A binder for this site on a YueH-like family protein from Staphylococcus faces two kinds of chemistry at once. The surface is mostly helical, with acidic side chains lying beside a hydrophobic patch of isoleucine, methionine and phenylalanine. Covering the patch takes water away from nearby carboxylates, which then need polar partners.

Target sequence: MQIRHLPDDTRVYLHKDDQIHHYFVGIPDYNWSLELTTHVDTCEMKEEIIMHLFTIFDEQKCTQIATRVIEWIDEY

Starting nanobody (VHH) sequence: QVQLQESGGGLVQPGGSLRLSCAASGFTFSDYFMSWVRQAPGEGREWVSTISPSRRLSYYADSVKGRFTIARDNVKNTLYLLMDSLKSDDTAVYYCARGVVRNGDADYWGQGTQVTVSS

A model of the two together, with the target as the first chain:
Amino acid sequence: MQIRHLPDDTRVYLHKDDQIHHYFVGIPDYNWSLELTTHVDTCEMKEEIIMHLFTIFDEQKCTQIATRVIEWIDEY
Amino acid sequence: QVQLQESGGGLVQPGGSLRLSCAASGFTFSDYFMSWVRQAPGEGREWVSTISPSRRLSYYADSVKGRFTIARDNVKNTLYLLMDSLKSDDTAVYYCARGVVRNGDADYWGQGTQVTVSS
């Protein structure tokens, strides 16, 4: 389990579960989380994050968050 | 300049089908999420469906899931909405919109195409 921070200091929980082939992404301040399969590329992961954040933020903000999360996934 | 032009609307009976098209120009179509939004008379705009730039992800409002299919042709810069099993509740003006639409709002959309499902 990793704890990362967005530029505004919002806490993001990131976990890779190798047994079920998922990433878990959690953002408690937004009451939001998402499980991402590791069987797709990061382009598809990014699109999925954007699509599940749109209920909270506009597309520009969703893209900024998704970009940071993908960068952190690439660091695993 | 960004332009979106919807077509394919019309009058259909309940249970019928229609295919809507949206011709896009003035931007790199393949870089954007694209959406369909509808507005019934006297109501606010309702998000219908969104498709990702890669075409691999498509999302639908619960009210249309299983009946509507969103598709895109990134070579022809065209967005589609295939509507099956139409109901009177589907009567609305349908708009093509650029991006992931929140609360029925988009920065660019077309003039719309009327779909009428007669009882």

Everything said here about structures and binding comes from computational prediction, and none of it is measured. Residues are numbered sequentially along each chain, without an antibody numbering scheme. Each mutant is built on and compared with the template, meaning the best design so far.

In the starting model, the binder's CDR2 surrounds target Glu47 with Ser52, Pro53, Ser54 and Leu57, while its Arg56 pairs with target Asp41 and Glu44. Binder Phe33 in CDR1 rests on target Glu47 and Ile50, and binder Thr50 and Tyr59 meet target Met51. From CDR3, Val100 and Arg102 reach target Phe54.

## Mutant 1: position 53

Changing Pro53 to His in CDR2 is predicted to be harmful. The proline sits against target Glu47, and the histidine mutant cannot be placed on the target with confidence. A larger ring may fit poorly here, or the loop may miss the rigidity of proline.

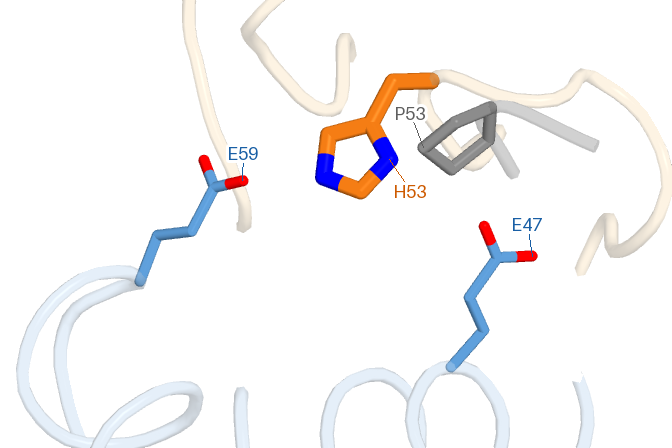
Binder Pro53 to His near target Glu47 and Glu59, with the old side chain in gray, the new one in orange and target residues in blue. The close-ups each come from a single predicted structure, whose polar contacts are dashed; only those that persist from model to model count as bonds in the text.

## Mutant 2: positions 33 and 102

With Phe33 to Ile in CDR1 and Arg102 to Lys in CDR3, the nanobody is expected to be a weaker binder. In the template, the phenylalanine covers target Glu47 and Ile50, and the arginine hydrogen-bonds to the backbone of target Phe54 and Thr55. The mutant has no reliable bound structure, and losing either the aromatic ring or the guanidinium group could be responsible.

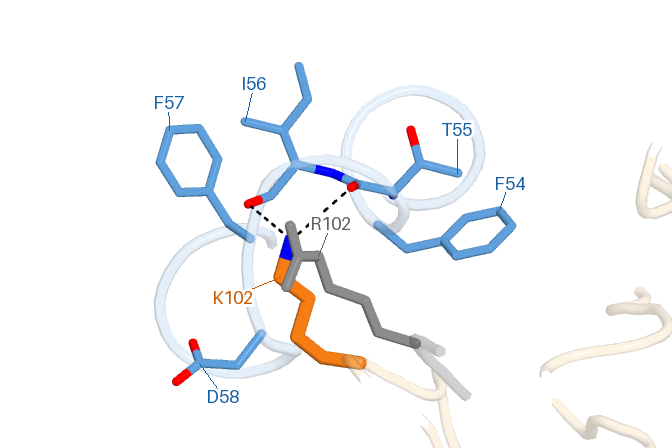
Binder Arg102 to Lys beside the target stretch from Phe54 to Asp58.

## Mutant 3: positions 57 and 102

Leu57 to Ile in CDR2, combined with Arg102 to Lys, is predicted to be neutral. The leucine lies across target Glu44, Glu47 and Glu48, but the mutant's placement is too uncertain to read new contacts. Since the lysine costs nothing evident in this pairing, suspicion for mutant 2 shifts toward the loss of binder Phe33. Neither mutation is kept.

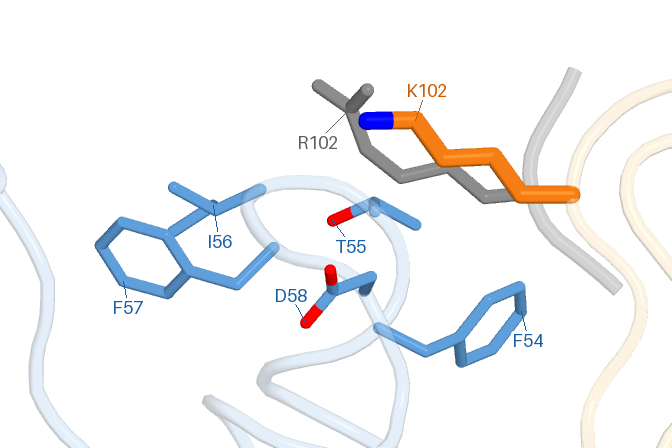
Binder Arg102 to Lys, with target Phe54, Thr55 and Phe57 among the residues shown.

## Mutant 4: positions 50 and 101

Together, Thr50 to Val in CDR2 and Val101 to Trp in CDR3 are predicted to be harmless, though without benefit. Valine has much the same shape as threonine and keeps the contact with target Met51. Binder Val101 only grazes target Phe54, and the tryptophan finds no lasting partner, so its extra surface seems to go unused. The template is unchanged.

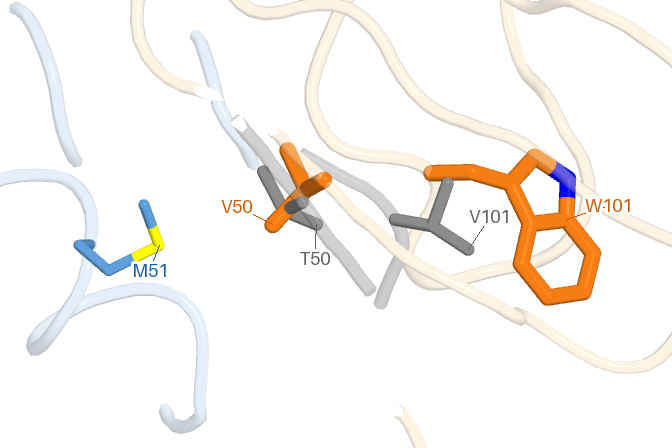
Binder Thr50 to Val and Val101 to Trp, shown with target Met51.

## Mutant 5: position 56

The CDR2 mutation Arg56 to Asn is predicted to be neutral and is not adopted. Arginine forms salt bridges with target Asp41 and Glu44, which a short, uncharged amide cannot reproduce. No dependable binding geometry emerges for the mutant, so the contacts do not explain why the change is tolerated.

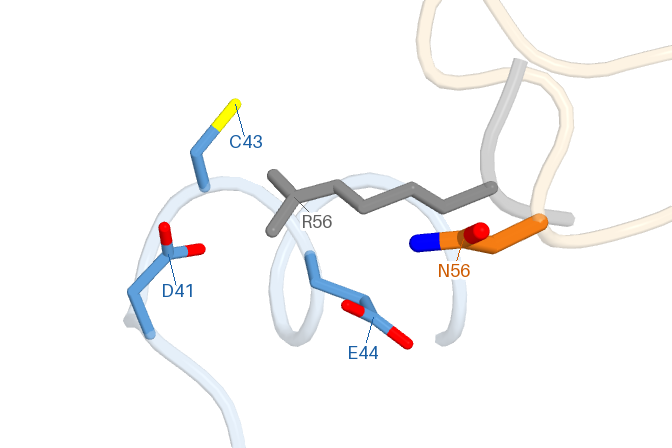
Binder Arg56 to Asn near target Asp41, Cys43 and Glu44.

## Mutant 6: position 57

Leu57 to Tyr gives a design expected to be neither a stronger nor a weaker binder. Tyrosine lies on target Glu44, Glu47 and Glu48, as leucine does. Elsewhere, binder Trp47 and Tyr59 gain contact with target Phe54, while binder Arg56 picks up target Val40 and gives up its salt bridges. The gains and losses may cancel, and leucine stays.

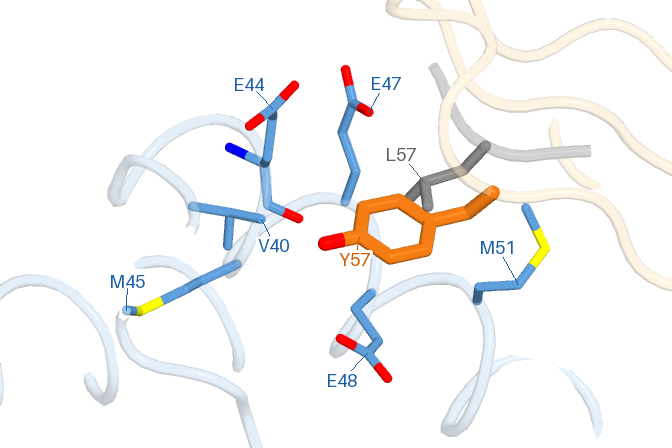
Binder Leu57 to Tyr among target residues including Glu44, Glu47, Glu48 and Met51.

## Mutant 7: positions 33 and 56

Pairing Phe33 to Leu with Arg56 to Lys is predicted to be deleterious. Leucine remains hydrophobic but lacks the flat face that covers target Glu47 and Ile50. Lysine remains positive but lacks the forked head that meets target Asp41 and Glu44. The complex is not modelled confidently, and the effects cannot be separated, although the tolerance of asparagine at binder position 56 points toward the ring.

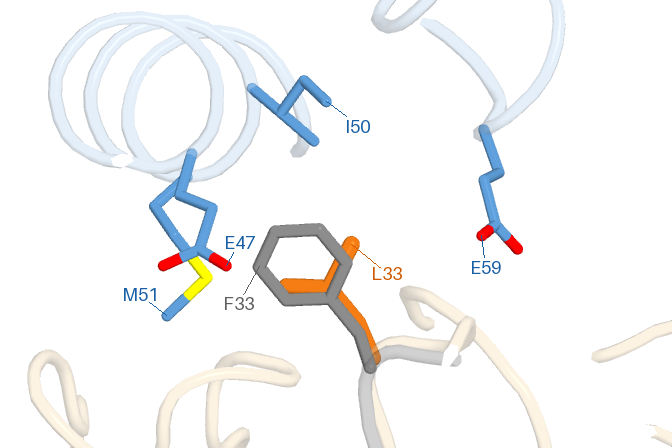
Binder Phe33 to Leu with target Glu47, Ile50, Met51 and Glu59.

## Mutant 8: positions 59 and 100

Tyr59 to Asn in CDR2 and Val100 to Leu in CDR3 yield what is expected to be a much stronger binder. Asparagine only brushes target Met51, where tyrosine leans on target Met51 and His52. Leucine keeps valine's packing on target Phe54 and Glu59, along with the backbone hydrogen bond to that glutamate. Binder Leu57 gains contact with target Met51 as binder Thr50 loses it, and binder Arg102 gains a hydrogen bond to the backbone of target Phe57.

The longer leucine may fill the space better, or removing the tyrosine may let the loops settle, but neither mutation is tested alone. Both enter the template.

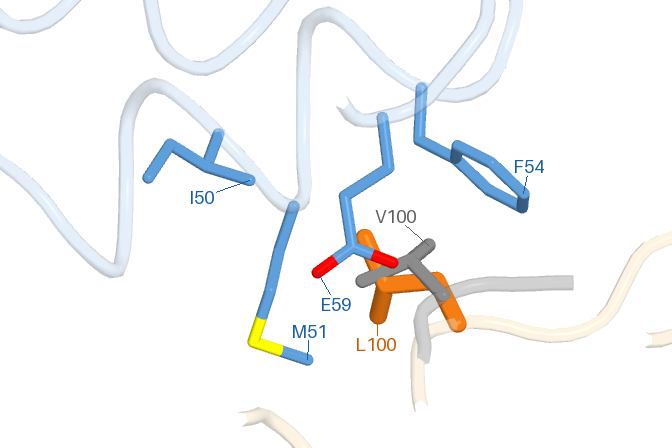
Binder Val100 to Leu with target Ile50, Met51, Phe54 and Glu59.

## Mutant 9: positions 59 and 101

Asn59 to Met plus Val101 to Met is predicted to be harmful. Binder Met59 makes fuller contact with target Met51, while binder Met101, like valine, hardly reaches target Phe54. Meanwhile, binder Arg102 loses its hydrogen bonds to the backbone of target Phe54 and Phe57. That loss plausibly outweighs the added hydrophobic contact.

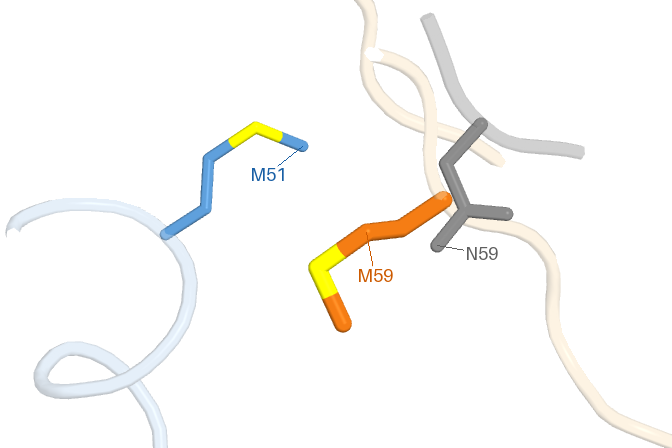
Binder Asn59 to Met next to target Met51.

## Mutant 10: positions 56 and 100

The mutant carrying Arg56 to Val and Leu100 to Ile is expected to be a much weaker binder. Valine cannot form the salt bridges to target Asp41 and Glu44. Isoleucine branches closer to the backbone than leucine and may fit less well against target Phe54 and Glu59. With no trustworthy model of the complex, either or both could be at fault.

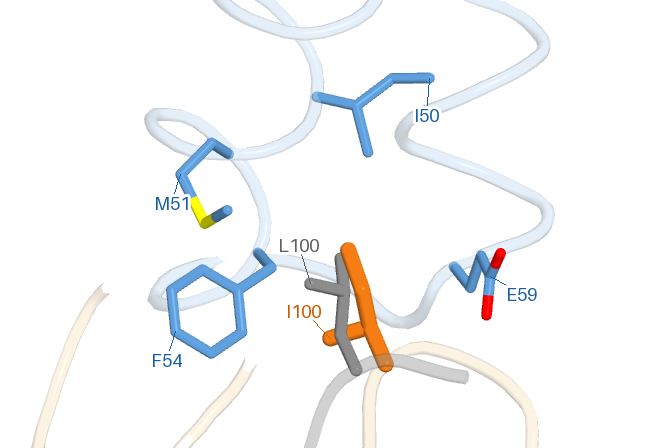
Binder Leu100 to Ile near target Ile50, Met51, Phe54 and Glu59.

## Mutant 11: positions 33 and 100

Combining Phe33 to Tyr with Leu100 to Asn is predicted to be strongly deleterious. In this template, the phenylalanine touches target Glu47, Ile50 and Met51, and the leucine touches target Phe54 and Glu59. Both mutations bring polar groups toward the hydrophobic patch, where shedding water may be costly. This remains an inference, as the mutant's position on the target is unresolved.

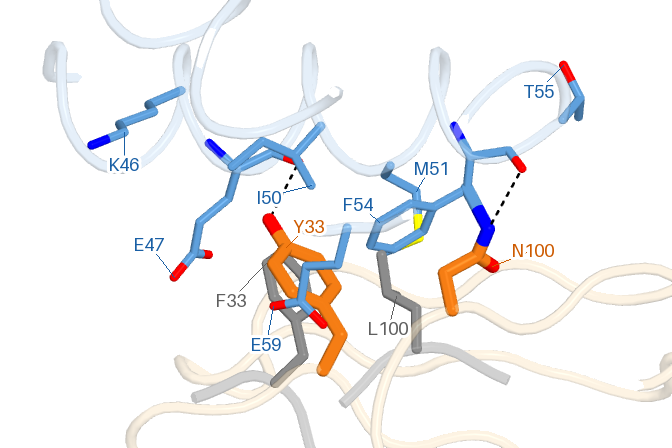
Binder Phe33 to Tyr and Leu100 to Asn, with target residues including Glu47, Ile50, Met51, Phe54 and Glu59.

## Mutant 12: positions 100 and 102

Within CDR3, Leu100 to Ile and Arg102 to Asn are together predicted to be very harmful. The original side chains both press on target Phe54, and the arginine also bonds to the target backbone. Asparagine is probably too short to do the same, though the new contacts cannot be read reliably. Isoleucine also appears in mutant 10, which makes it suspect without isolating its effect.

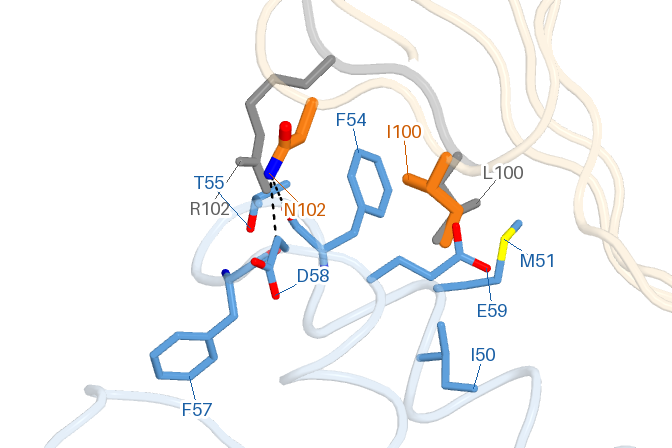
Binder Leu100 to Ile and Arg102 to Asn around target Phe54, Thr55, Phe57 and Glu59.

## Mutant 13: positions 33 and 59

After Phe33 to Leu and Asn59 to Glu, the design is expected to be a far weaker binder. It gives up the ring lying on target Glu47, Ile50 and Met51, and replaces a lightly touching amide with a carboxylate. No clear bound arrangement emerges. Poorer packing and repulsion from the acidic target surface are both plausible causes.

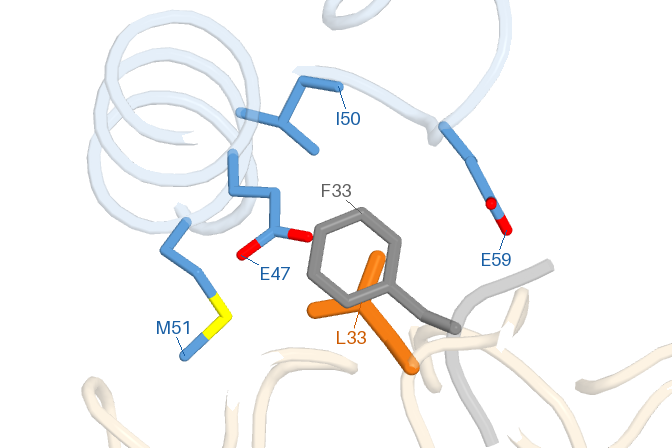
Binder Phe33 to Leu beside target Glu47, Ile50, Met51 and Glu59.

## Mutant 14: position 56

On its own, Arg56 to Val is predicted to be deleterious. Valine still touches target Glu44, but the salt bridges to target Asp41 and Glu44 disappear. Charge may not be the whole explanation, since asparagine is tolerated on the earlier template, so valine's nonpolar, branched shape may also matter. The drop is smaller than in mutant 10, suggesting that Leu100 to Ile adds a cost there.

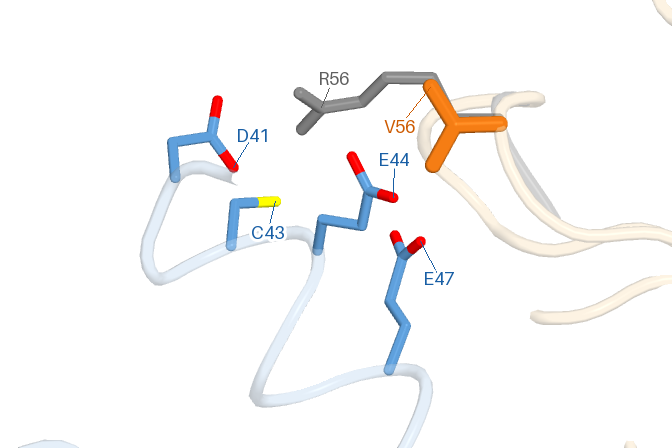
Binder Arg56 to Val with target Asp41, Cys43, Glu44 and Glu47.

## Mutant 15: position 101

Mutating Val101 to Phe in CDR3 is predicted to be harmful. Despite its size, the ring only skims target Phe54, just as valine does. Neighboring binder Arg102 shifts a hydrogen bond from the backbone of target Phe57 to that of target Ile56. Mutant 9 also loses the bond to target Phe57, so extra bulk may act by disturbing the arginine. The template that tolerates tryptophan in mutant 4 lacks this bond to begin with.

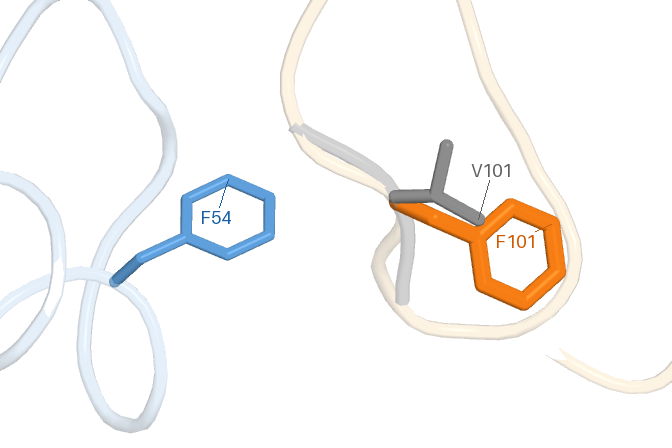
Binder Val101 to Phe near target Phe54.

## Mutant 16: positions 103 and 107

Asn103 to Asp and Asp107 to Glu, both in CDR3, are predicted to be beneficial as a pair. Neither position holds a steady contact with the target before or after, so the contacts offer no explanation. An effect on the shape of the loop bearing Leu100 and Arg102 is possible. Both mutations join the template.

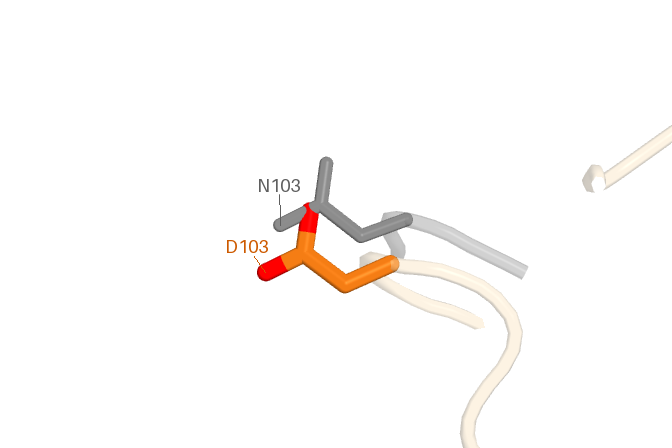
Binder Asn103 to Asp, with no target residue close enough to be drawn.

## Mutant 17: positions 54 and 59

In CDR2, Ser54 to Arg together with Asn59 to Tyr is predicted to be severely deleterious. The serine hydrogen-bonds to target Glu47 through both its backbone and its hydroxyl. Arginine has a complementary charge but may be too large for that close arrangement. The tyrosine also reverses part of mutant 8, beside target Met51. The mutant docks without confidence, and the blame cannot be divided.

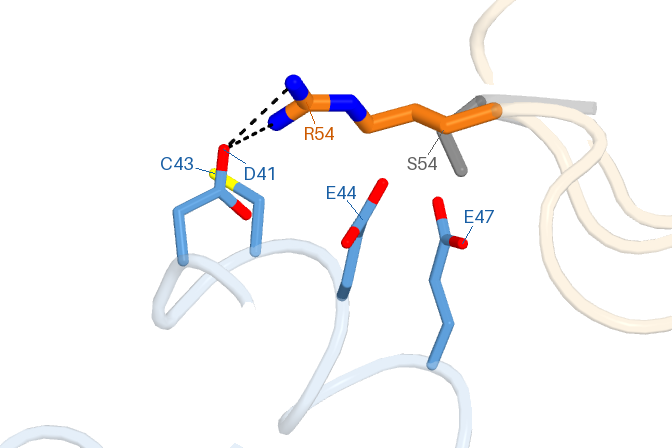
Binder Ser54 to Arg near target Asp41, Cys43, Glu44 and Glu47.

## Mutant 18: position 55

The CDR2 mutation Arg55 to Gly is predicted to be helpful. Neither residue makes a persistent contact with the target, but binder Asn59 now rests more fully on target Met51. Glycine allows backbone angles that other residues disfavor, so it may ease the turn between binder Ser54 and Arg56. The mutation is kept.

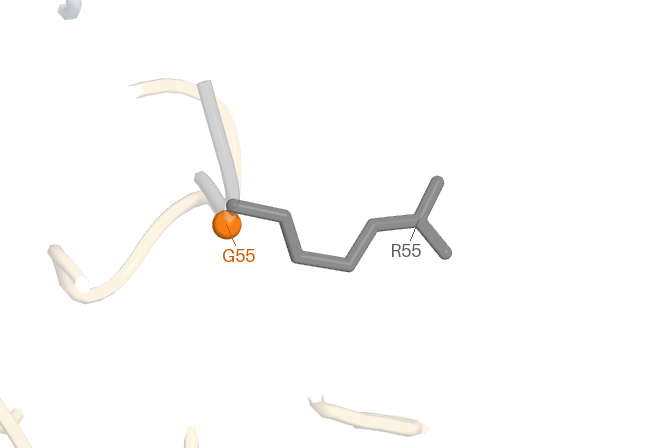
Binder Arg55 to Gly, with no target residue near enough to show.

## The resulting design and what the target wants

Mutant 18 is the best design overall, carrying Arg55 to Gly, Tyr59 to Asn, Val100 to Leu, Asn103 to Asp and Asp107 to Glu. It is expected to be a much stronger binder than the starting nanobody, although its predicted interface is only moderately confident.

Final sequence: QVQLQESGGGLVQPGGSLRLSCAASGFTFSDYFMSWVRQAPGEGREWVSTISPSGRLSNYADSVKGRFTIARDNVKNTLYLLMDSLKSDDTAVYYCARGLVRDGDAEYWGQGTQVTVSS

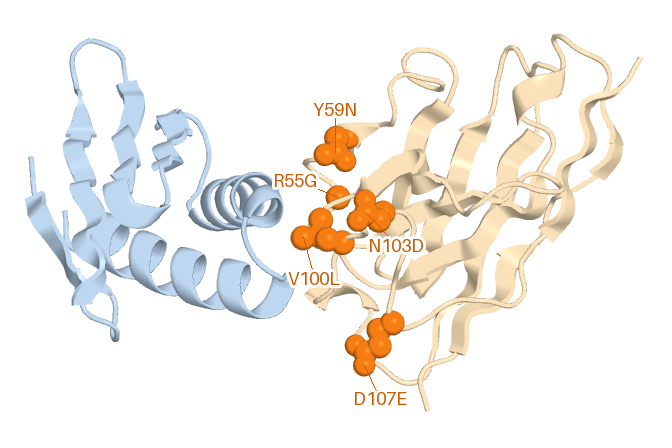
The whole final complex, with the target in pale blue, the binder in pale orange and the side chains that differ from the start as orange spheres.

On the acidic side of the site, the predictions favor a compact CDR2. Binder Ser52 and Ser54 offer small hydrogen-bond donors to target Glu47, with Pro53 packed between them. Binder Arg56 reaches target Asp41 and Glu44, and binder Leu57 lies along the helix. Glycine is favored over arginine at binder position 55.

On the hydrophobic side, they favor binder Phe33 over target Ile50 and Met51, and binder Leu100 against target Phe54, accompanied by the small, uncharged binder Asn59. Binder Arg102 supplies a long donor to the target backbone, and the binder pair Asp103 and Glu107 appears to help indirectly. The evidence for each of these comes from paired mutations.

The predictions argue against histidine at binder position 53, valine at 56 and phenylalanine at 101. Less directly, they discourage replacing binder Phe33, putting isoleucine or asparagine at 100, or crowding 54 with arginine. Across this site, they favor close fit and preserved hydrogen bonds over simply adding bulk or positive charge.